# Tuning a nanobody against a Pseudomonas PAAR domain-containing protein

The target, a PAAR domain-containing protein from Pseudomonas: MSISNDHSAVSFSNELTPEVLATLSPSVTSVTAIYRLATQGSRTRDGGVIRQATSPMTITLSGGQAVGVAQTGDWVEYPDGSQAQIITGAGEHSRLGEHSVALVGSVLSNGDEIIDTLQDCALIAQQAGKSMADDFLAVVG

The starting nanobody (VHH): QVQLQESGGGLVQAGGSLRLSCAASGSVSSINPMGWYRQAPGKQREFVAISGYIWIAFAGSVKGRFTISRDNAKNTVYLQMNSLEPEDTAVYYCNVYTRTGQYWGQGTQVTVSA

Here is the predicted structure of the unmutated complex.
Amino acid sequence: MSISNDHSAVSFSNELTPEVLATLSPSVTSVTAIYRLATQGSRTRDGGVIRQATSPMTITLSGGQAVGVAQTGDWVEYPDGSQAQIITGAGEHSRLGEHSVALVGSVLSNGDEIIDTLQDCALIAQQAGKSMADDFLAVVG
Amino acid sequence: QVQLQESGGGLVQAGGSLRLSCAASGSVSSINPMGWYRQAPGKQREFVAISGYIWIAFAGSVKGRFTISRDNAKNTVYLQMNSLEPEDTAVYYCNVYTRTGQYWGQGTQVTVSA
Repeated sequence: MSISNDHSAVSFSNELTPEVLATLSPSVTSVTAIYRLATQGSRTRDGGVIRQATSPMTITLSGGQAVGVAQTGDWVEYPDGSQAQIITGAGEHSRLGEHSVALVGSVLSNGDEIIDTLQDCALIAQQAGKSMADDFLAVVG
Repeated sequence: QVQLQESGGGLVQAGGSLRLSCAASGSVSSINPMGWYRQAPGKQREFVAISGYIWIAFAGSVKGRFTISRDNAKNTVYLQMNSLEPEDTAVYYCNVYTRTGQYWGQGTQVTVSA
């Protein structure tokens, strides 16, 4: 069974394309960047994977599988058995309960970074002339 | 506390459309995001769509057929459901997140006849 990874990635990055723009509400204009929500199965630059996403939100992938949306405080696991924690996200005003939603681009406690996600529908759009929150993807120590 | 009032459900033939509304009241200043889940008889509640201030998401099974919008002044989220199929028959629940937790509406029945 092909589940969307023939010649395309099973994963999605923050690349802004006309196809992405076509999926946005008409009221979301002048988009200069996107930041997708990270999920269980998101990978990091240095080879980590989010094995368990603890937010209460799930997203059904195009193949029917549900994955959890990740949040700050979730753990990334590495092949050598080590772990690091997600420490930045979309900020206080983009929470799912007590924690900020994690994004492609979120930084980990070891300096690593989330680079992709398994879902292609949930994102934050940066619009020209609109400031992101001060705590958007902000590194904390 | 947040109270949620859903409306707009009903009976519709396959291929038809419905628009659901959910108005939030009470301690609404901390709401982010608002969305919809649904539950068919004998099945688990499943995610349908969600809207934050600057982001939206849809379940794959409804993408392209449903749209979501939000009127922040009224603390109201809308789900426009087009090209309805019998498999969309379910109770649709409004759902919101705040710092203190997650809140659910009482649900509104949507029935799509063949």

Residues are numbered sequentially along each chain, with no antibody numbering scheme. All structures and binding outcomes here were predicted by computer, and none was measured.

The site had a largely hydrophobic side, formed by target L37, M57, I59 and the strand through A122 and I124, and a more polar loop around target E92 to L96. Binder I54, W55 and A57 of CDR2 lay along the strand, while framework F47 and CDR2 I50 covered target M57. The loop was met by N32 and P33 from CDR1 and by Y97 and R99 from CDR3.

## Trial 1: W55R

The W55R substitution was predicted to reduce affinity for the target. The CDR2 tryptophan had rested against target L37 and I124, and with arginine there the nanobody could not be placed reliably. A charged group probably had little to gain among these aliphatic side chains. The starting sequence remained the working design.

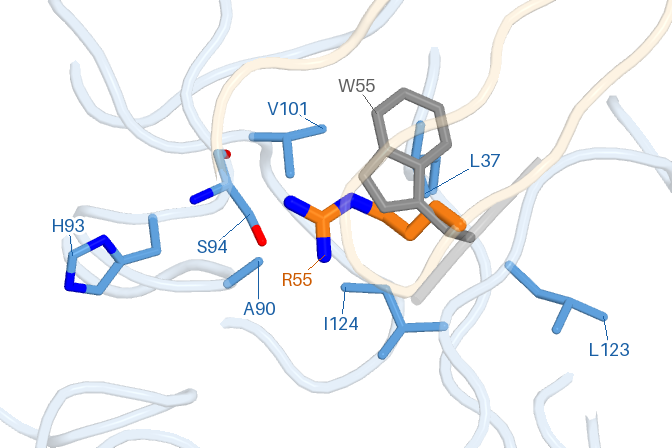
W55R laid onto the earlier pose near target L37 and I124, with the old side chain gray, the new one orange and target residues blue. In every panel, a dashed line is a polar contact in that particular model; a bond that most other predictions lack is treated as absent in the text.

## Trial 2: N32T

The N32T variant was predicted to bind far more tightly than the working design, and it was carried forward. In CDR1, N32 had hydrogen-bonded to the backbone of target H93, whereas threonine made no consistent contact with the target. The contacts do not explain the gain, though a β-branched residue may have changed how the loop sat.

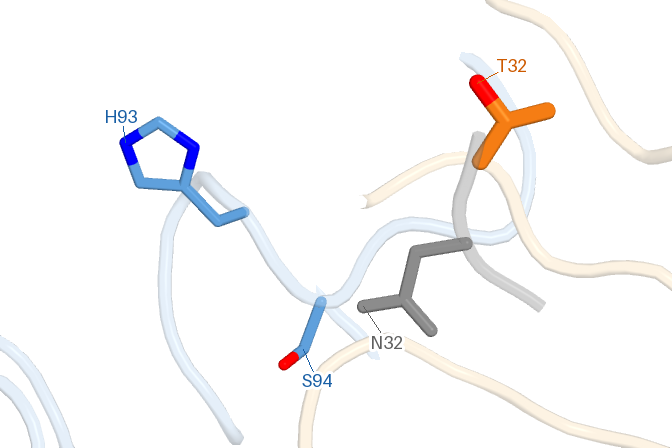
N32T beside target H93 and S94.

## Trial 3: W55L+F58Y

Predicted binding of W55L+F58Y was greatly improved, and both CDR2 substitutions were kept. Binder W55 had by then spanned target L37, M57, L96 and I124, of which leucine retained only L37. Binder F58 had shared a backbone hydrogen bond with target C121, which the tyrosine merely grazed. The gain thus came with less contact. A smaller hydrophobic residue at 55 may have fitted more easily, but this trial could not assign credit.

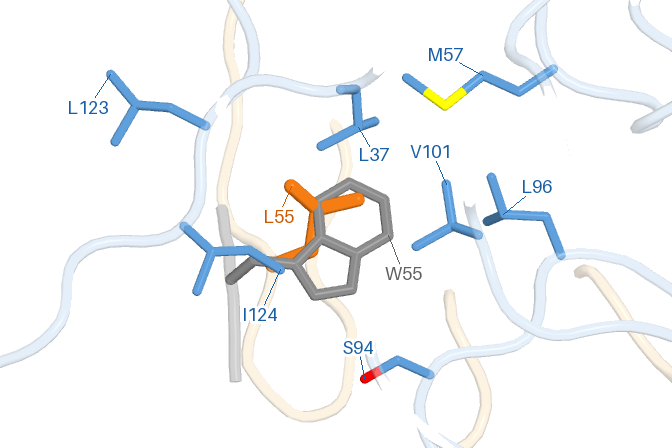
W55L among target L37, M57, L96 and I124.

## Trial 4: A57G

Built from the working design, A57G was the stronger binder in the prediction and replaced it. The CDR2 alanine had leaned on target A122, while glycine only brushed C121 and A122. Its neighbours gained, however: binder L55 reached target I124, and binder I56 and Y58 formed backbone hydrogen bonds with target L123 and C121, respectively. Losing the methyl group probably let CDR2 settle against the target strand and pair with it.

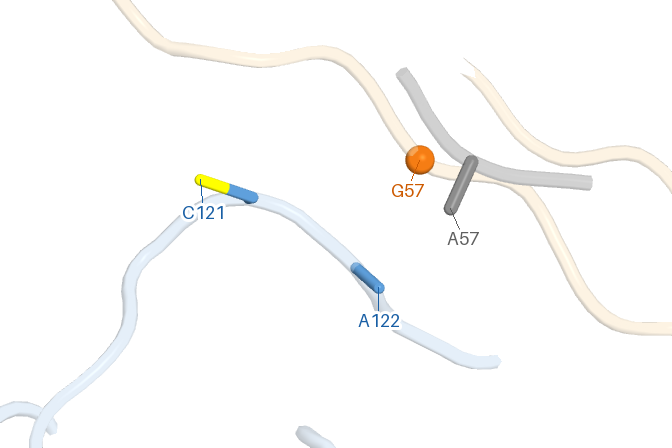
A57G next to target C121 and A122.

## Trial 5: I56K

The computed affinity of I56K came out about even with the working design, which stayed in place. Lysine gave up the isoleucine's packing against target L123 but preserved the backbone hydrogen bond to it. This CDR2 position seemed to contribute mainly through its main chain.

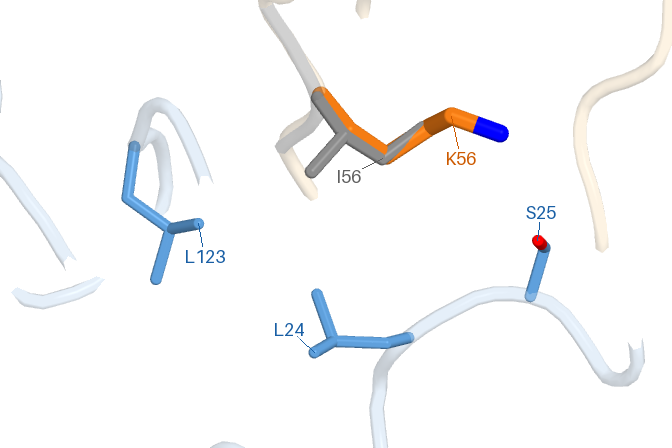
I56K near target L24, S25 and L123.

## Trial 6: P33D

With P33D, predicted affinity was essentially retained, and the substitution was not adopted. Aspartate touched target L96, as the CDR1 proline had. Elsewhere, binder T32 and F47 gained hydrogen bonds to target R95 and T60, and binder L55 reached target A122, while binder I31 left target H93. The rearrangement brought no evident net benefit.

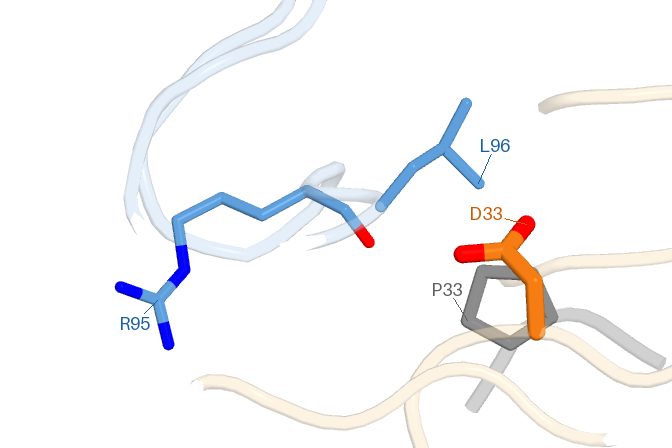
P33D beside target R95 and L96.

## Trial 7: P33W+A59F

Together, the P33W+A59F substitutions lowered predicted affinity and were dropped. Where the CDR1 proline had met only target L96, tryptophan also reached M57, S94 and V101 and hydrogen-bonded to the S94 and R95 backbone. Binder residue 59 went from skimming target C121 to lying against T60.

Despite these additions, binder I31 lost target H93, binder F47 lost target M57, and the backbone bond from binder I56 to target L123 disappeared. The extra bulk may have levered the nanobody out of position, though neither substitution could be blamed individually.

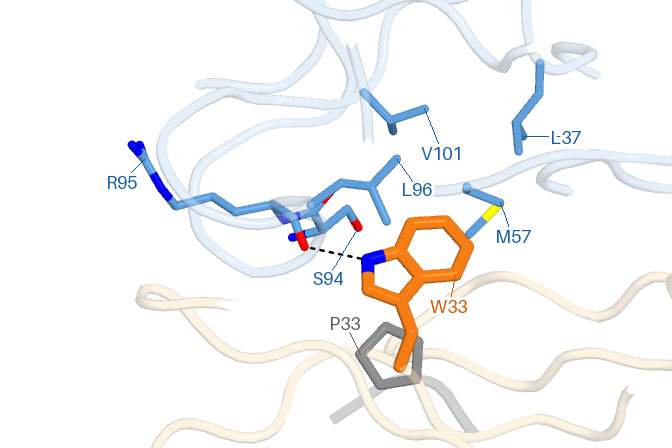
P33W among target M57, S94, R95, L96 and V101.

## Trial 8: Y97T

The Y97T variant was modelled as binding far less tightly than the working design and was discarded. The CDR3 tyrosine had bridged target P56, M57 and L96, but threonine reached only L96. Binder Y37, F47 and Y53 also lost their contacts with target T58, C121 and H93, respectively. The broad aromatic ring probably filled this hydrophobic junction and steadied the surrounding interface.

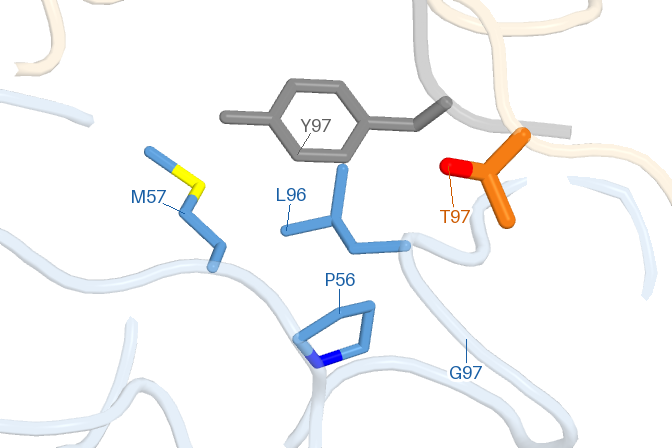
Y97T facing target P56, M57 and L96.

## Trial 9: I54L

Binding was predicted to improve with I54L, which became the working design. The CDR2 isoleucine had sat against target I124. Leucine instead met target K130 and M132 and made a backbone hydrogen bond with A125, extending the strand pairing. Binder Y53 and Y58 gained hydrogen bonds to target S131 and S25, while binder Q102 lost one to target P56. Moving the side-chain branch outward may have allowed this new seating.

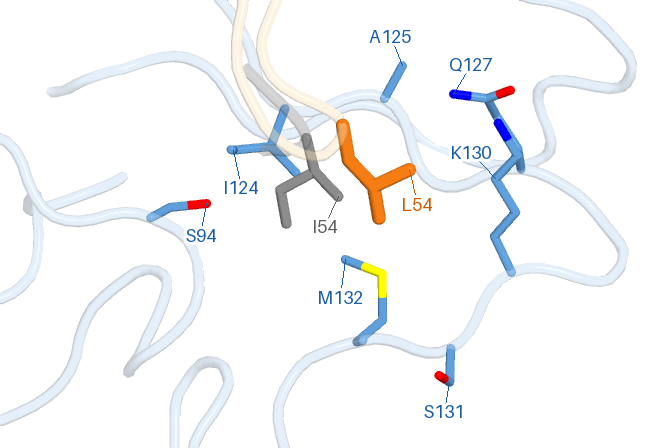
I54L near target I124, A125, K130 and M132.

## Trial 10: L54V

The L54V variant was neither clearly stronger nor weaker in predicted binding, so leucine stayed. Valine traded target K130 and M132 for I124 but kept the backbone bond with A125. Binder Y53 gained a hydrogen bond to target K130, and binder I56 packed against target L123.

Since valine is β-branched like isoleucine, branching alone could not explain trial 9. What leucine and valine shared, and isoleucine lacked, was the A125 bond, making it the likelier source of that gain.

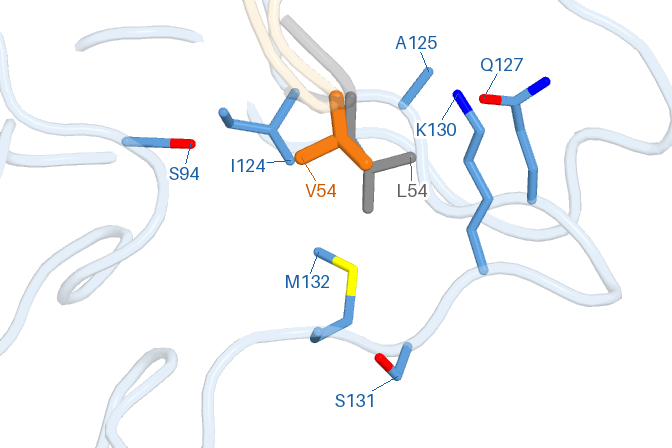
L54V near target I124, A125, K130 and M132.

## Trial 11: L55S+Y97K

The predicted affinity of L55S+Y97K came out far behind the working design, and neither substitution was kept. Binder L55 had covered target L37 and I124, and binder Y97 had covered P56, M57 and L96. With polar residues facing both hydrophobic patches, no dependable binding arrangement emerged, and the separate effects could not be distinguished.

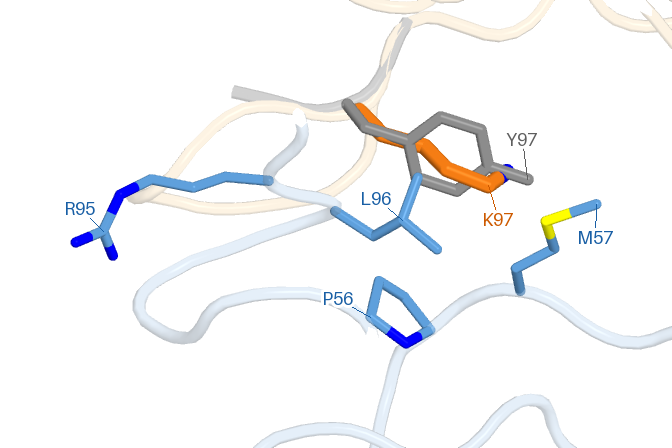
Y97K laid onto the earlier pose near target P56, M57, R95 and L96.

## Trial 12: L55S

With L55S alone, predicted affinity was sharply diminished, and the working design stood. Serine left target L37 uncovered and made only glancing contact with L123 and I124. Binder L54 also lost target K130, and binder Y58 lost its bond to target S25. This substitution was therefore sufficient for a large loss. Taken with the arginine result, it suggested that position 55 needed a substantial nonpolar side chain.

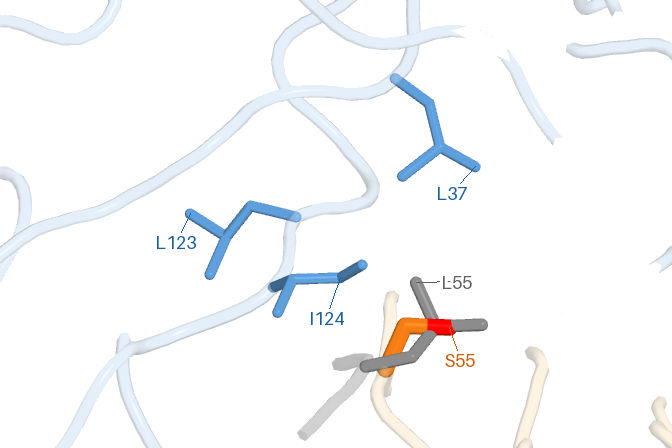
L55S facing target L37, L123 and I124.

## Trial 13: T98Y

The T98Y substitution was roughly neutral for predicted affinity and was not carried forward. The CDR3 threonine had only skimmed target G97, and tyrosine found no lasting partner. Binder T100 gained contact with target E98, and binder Q102 regained its bond to target P56. Binder R99 lost its salt bridge with target E92 but also escaped the like charge of R95, so those effects may have cancelled.

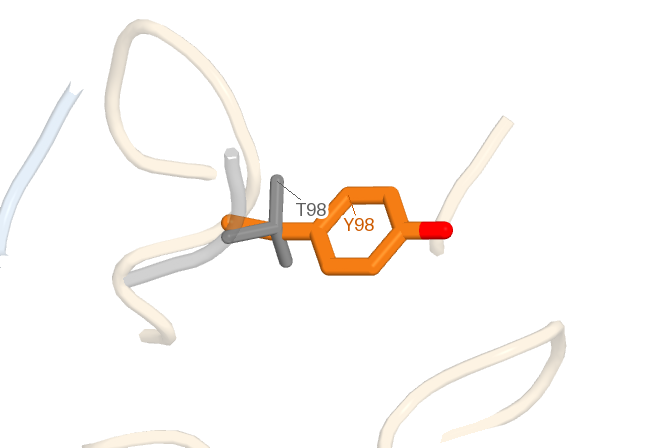
T98Y, with no target residue close enough to be drawn.

## Trial 14: Y58F

The Y58F variant was expected to bind about as tightly as the working design, which was retained. Removing the hydroxyl cost the hydrogen bond to target S25, while the backbone bond with C121 survived. The hydroxyl thus appeared dispensable, which pointed toward W55L as the main contributor in trial 3, although the background had since changed.

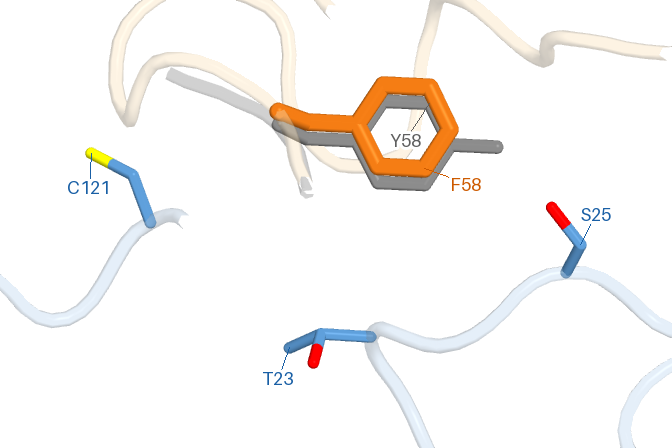
Y58F near target T23, S25 and C121.

## Trial 15: Y53N

Predicted binding of Y53N was about unchanged, and tyrosine was kept. In CDR2, Y53 had lain against target H93 and hydrogen-bonded with S94 and S131. Asparagine only lightly touched target H93, S94 and I124, and binder L54 lost target K130. These contacts apparently added little overall.

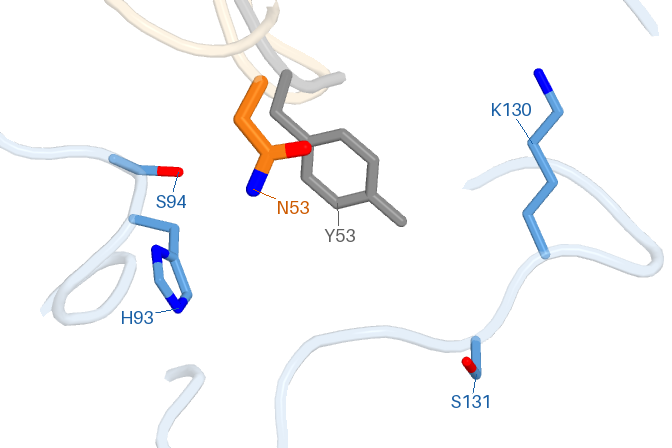
Y53N near target H93, S94, K130 and S131.

## Trial 16: Y58V

Y58V was predicted to be about as strong a binder as the working design and did not replace it. Valine lost the bond to target S25 but kept the backbone pairing with C121. Binder F47 lost contact with target C121, and framework K63 lost its salt bridge with target D120. Neither the aromatic ring nor that ion pair seemed essential.

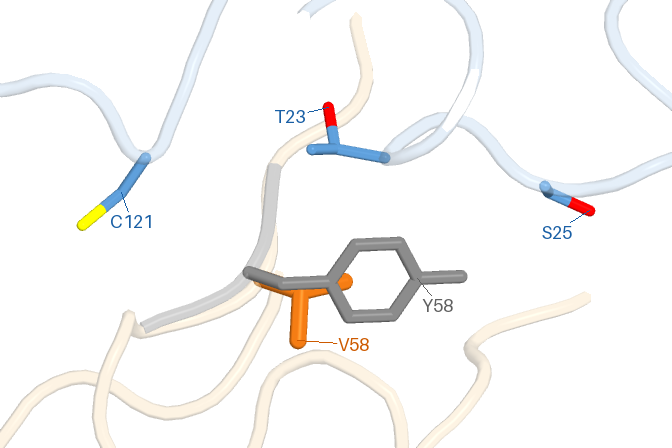
Y58V near target T23, S25 and C121.

## Trial 17: Y53R

The computed affinity of Y53R came out roughly level, leaving the working design as it was. Arginine preserved the contact with target H93 and the hydrogen bond to the S131 backbone, but the bond with S94 was lost. Position 53 had now accepted aromatic, small polar and charged residues alike.

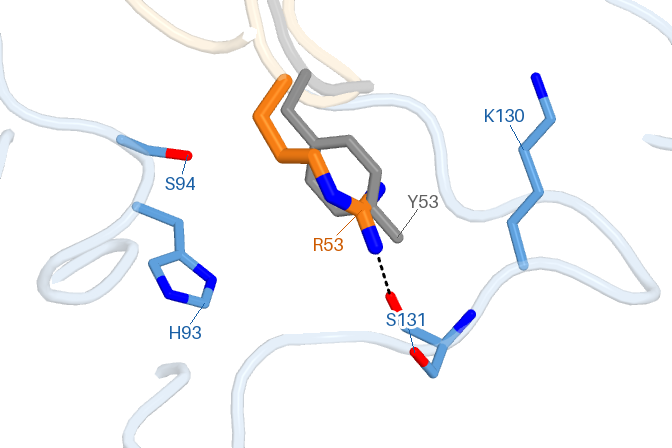
Y53R near target H93, S94, K130 and S131.

## The final design

The best design came from trial 9 and carried N32T+I54L+W55L+A57G+F58Y: QVQLQESGGGLVQAGGSLRLSCAASGSVSSITPMGWYRQAPGKQREFVAISGYLLIGYAGSVKGRFTISRDNAKNTVYLQMNSLEPEDTAVYYCNVYTRTGQYWGQGTQVTVSA

Its interface was modelled with confidence, and it was predicted to bind far better than the starting nanobody.

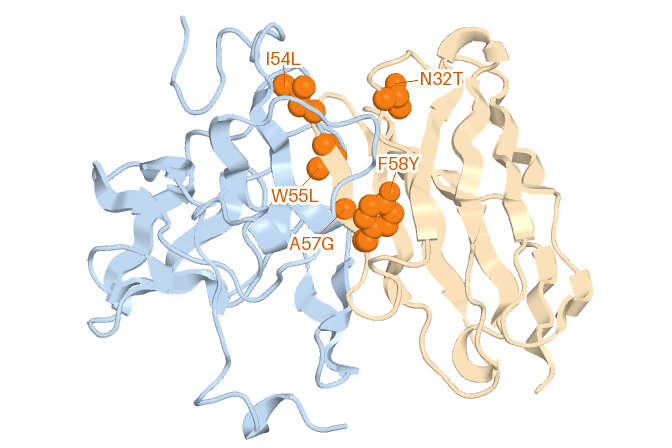
The final complex, with the target pale blue, the binder pale orange and the side chains that differ from the start as orange spheres.

## What this target wants from a binder

The predictions favored hydrophobic anchors at binder positions 55 and 97: leucine against target L37 and I124, and tyrosine across target P56, M57 and L96. Binder F47 and I50 also covered target M57, but were never varied.

They also favored backbone pairing of binder residues 54, 56 and 58 with target A125, L123 and C121. Glycine at 57 and leucine or valine at 54 suited that arrangement. Threonine was preferred to asparagine at 32, for reasons the contacts did not reveal. Positions 53, 56, 58 and 98 tolerated the alternatives tried, and 33 accepted aspartate.

The changes to avoid, by these predictions, were a charged or small polar residue at 55, shrinking Y97 to threonine, and adding bulk at 33 and 59 together. Extra contacts and salt bridges were a poor guide to predicted affinity, which seemed to depend more on filling the hydrophobic patches and keeping CDR2 paired with the target strand.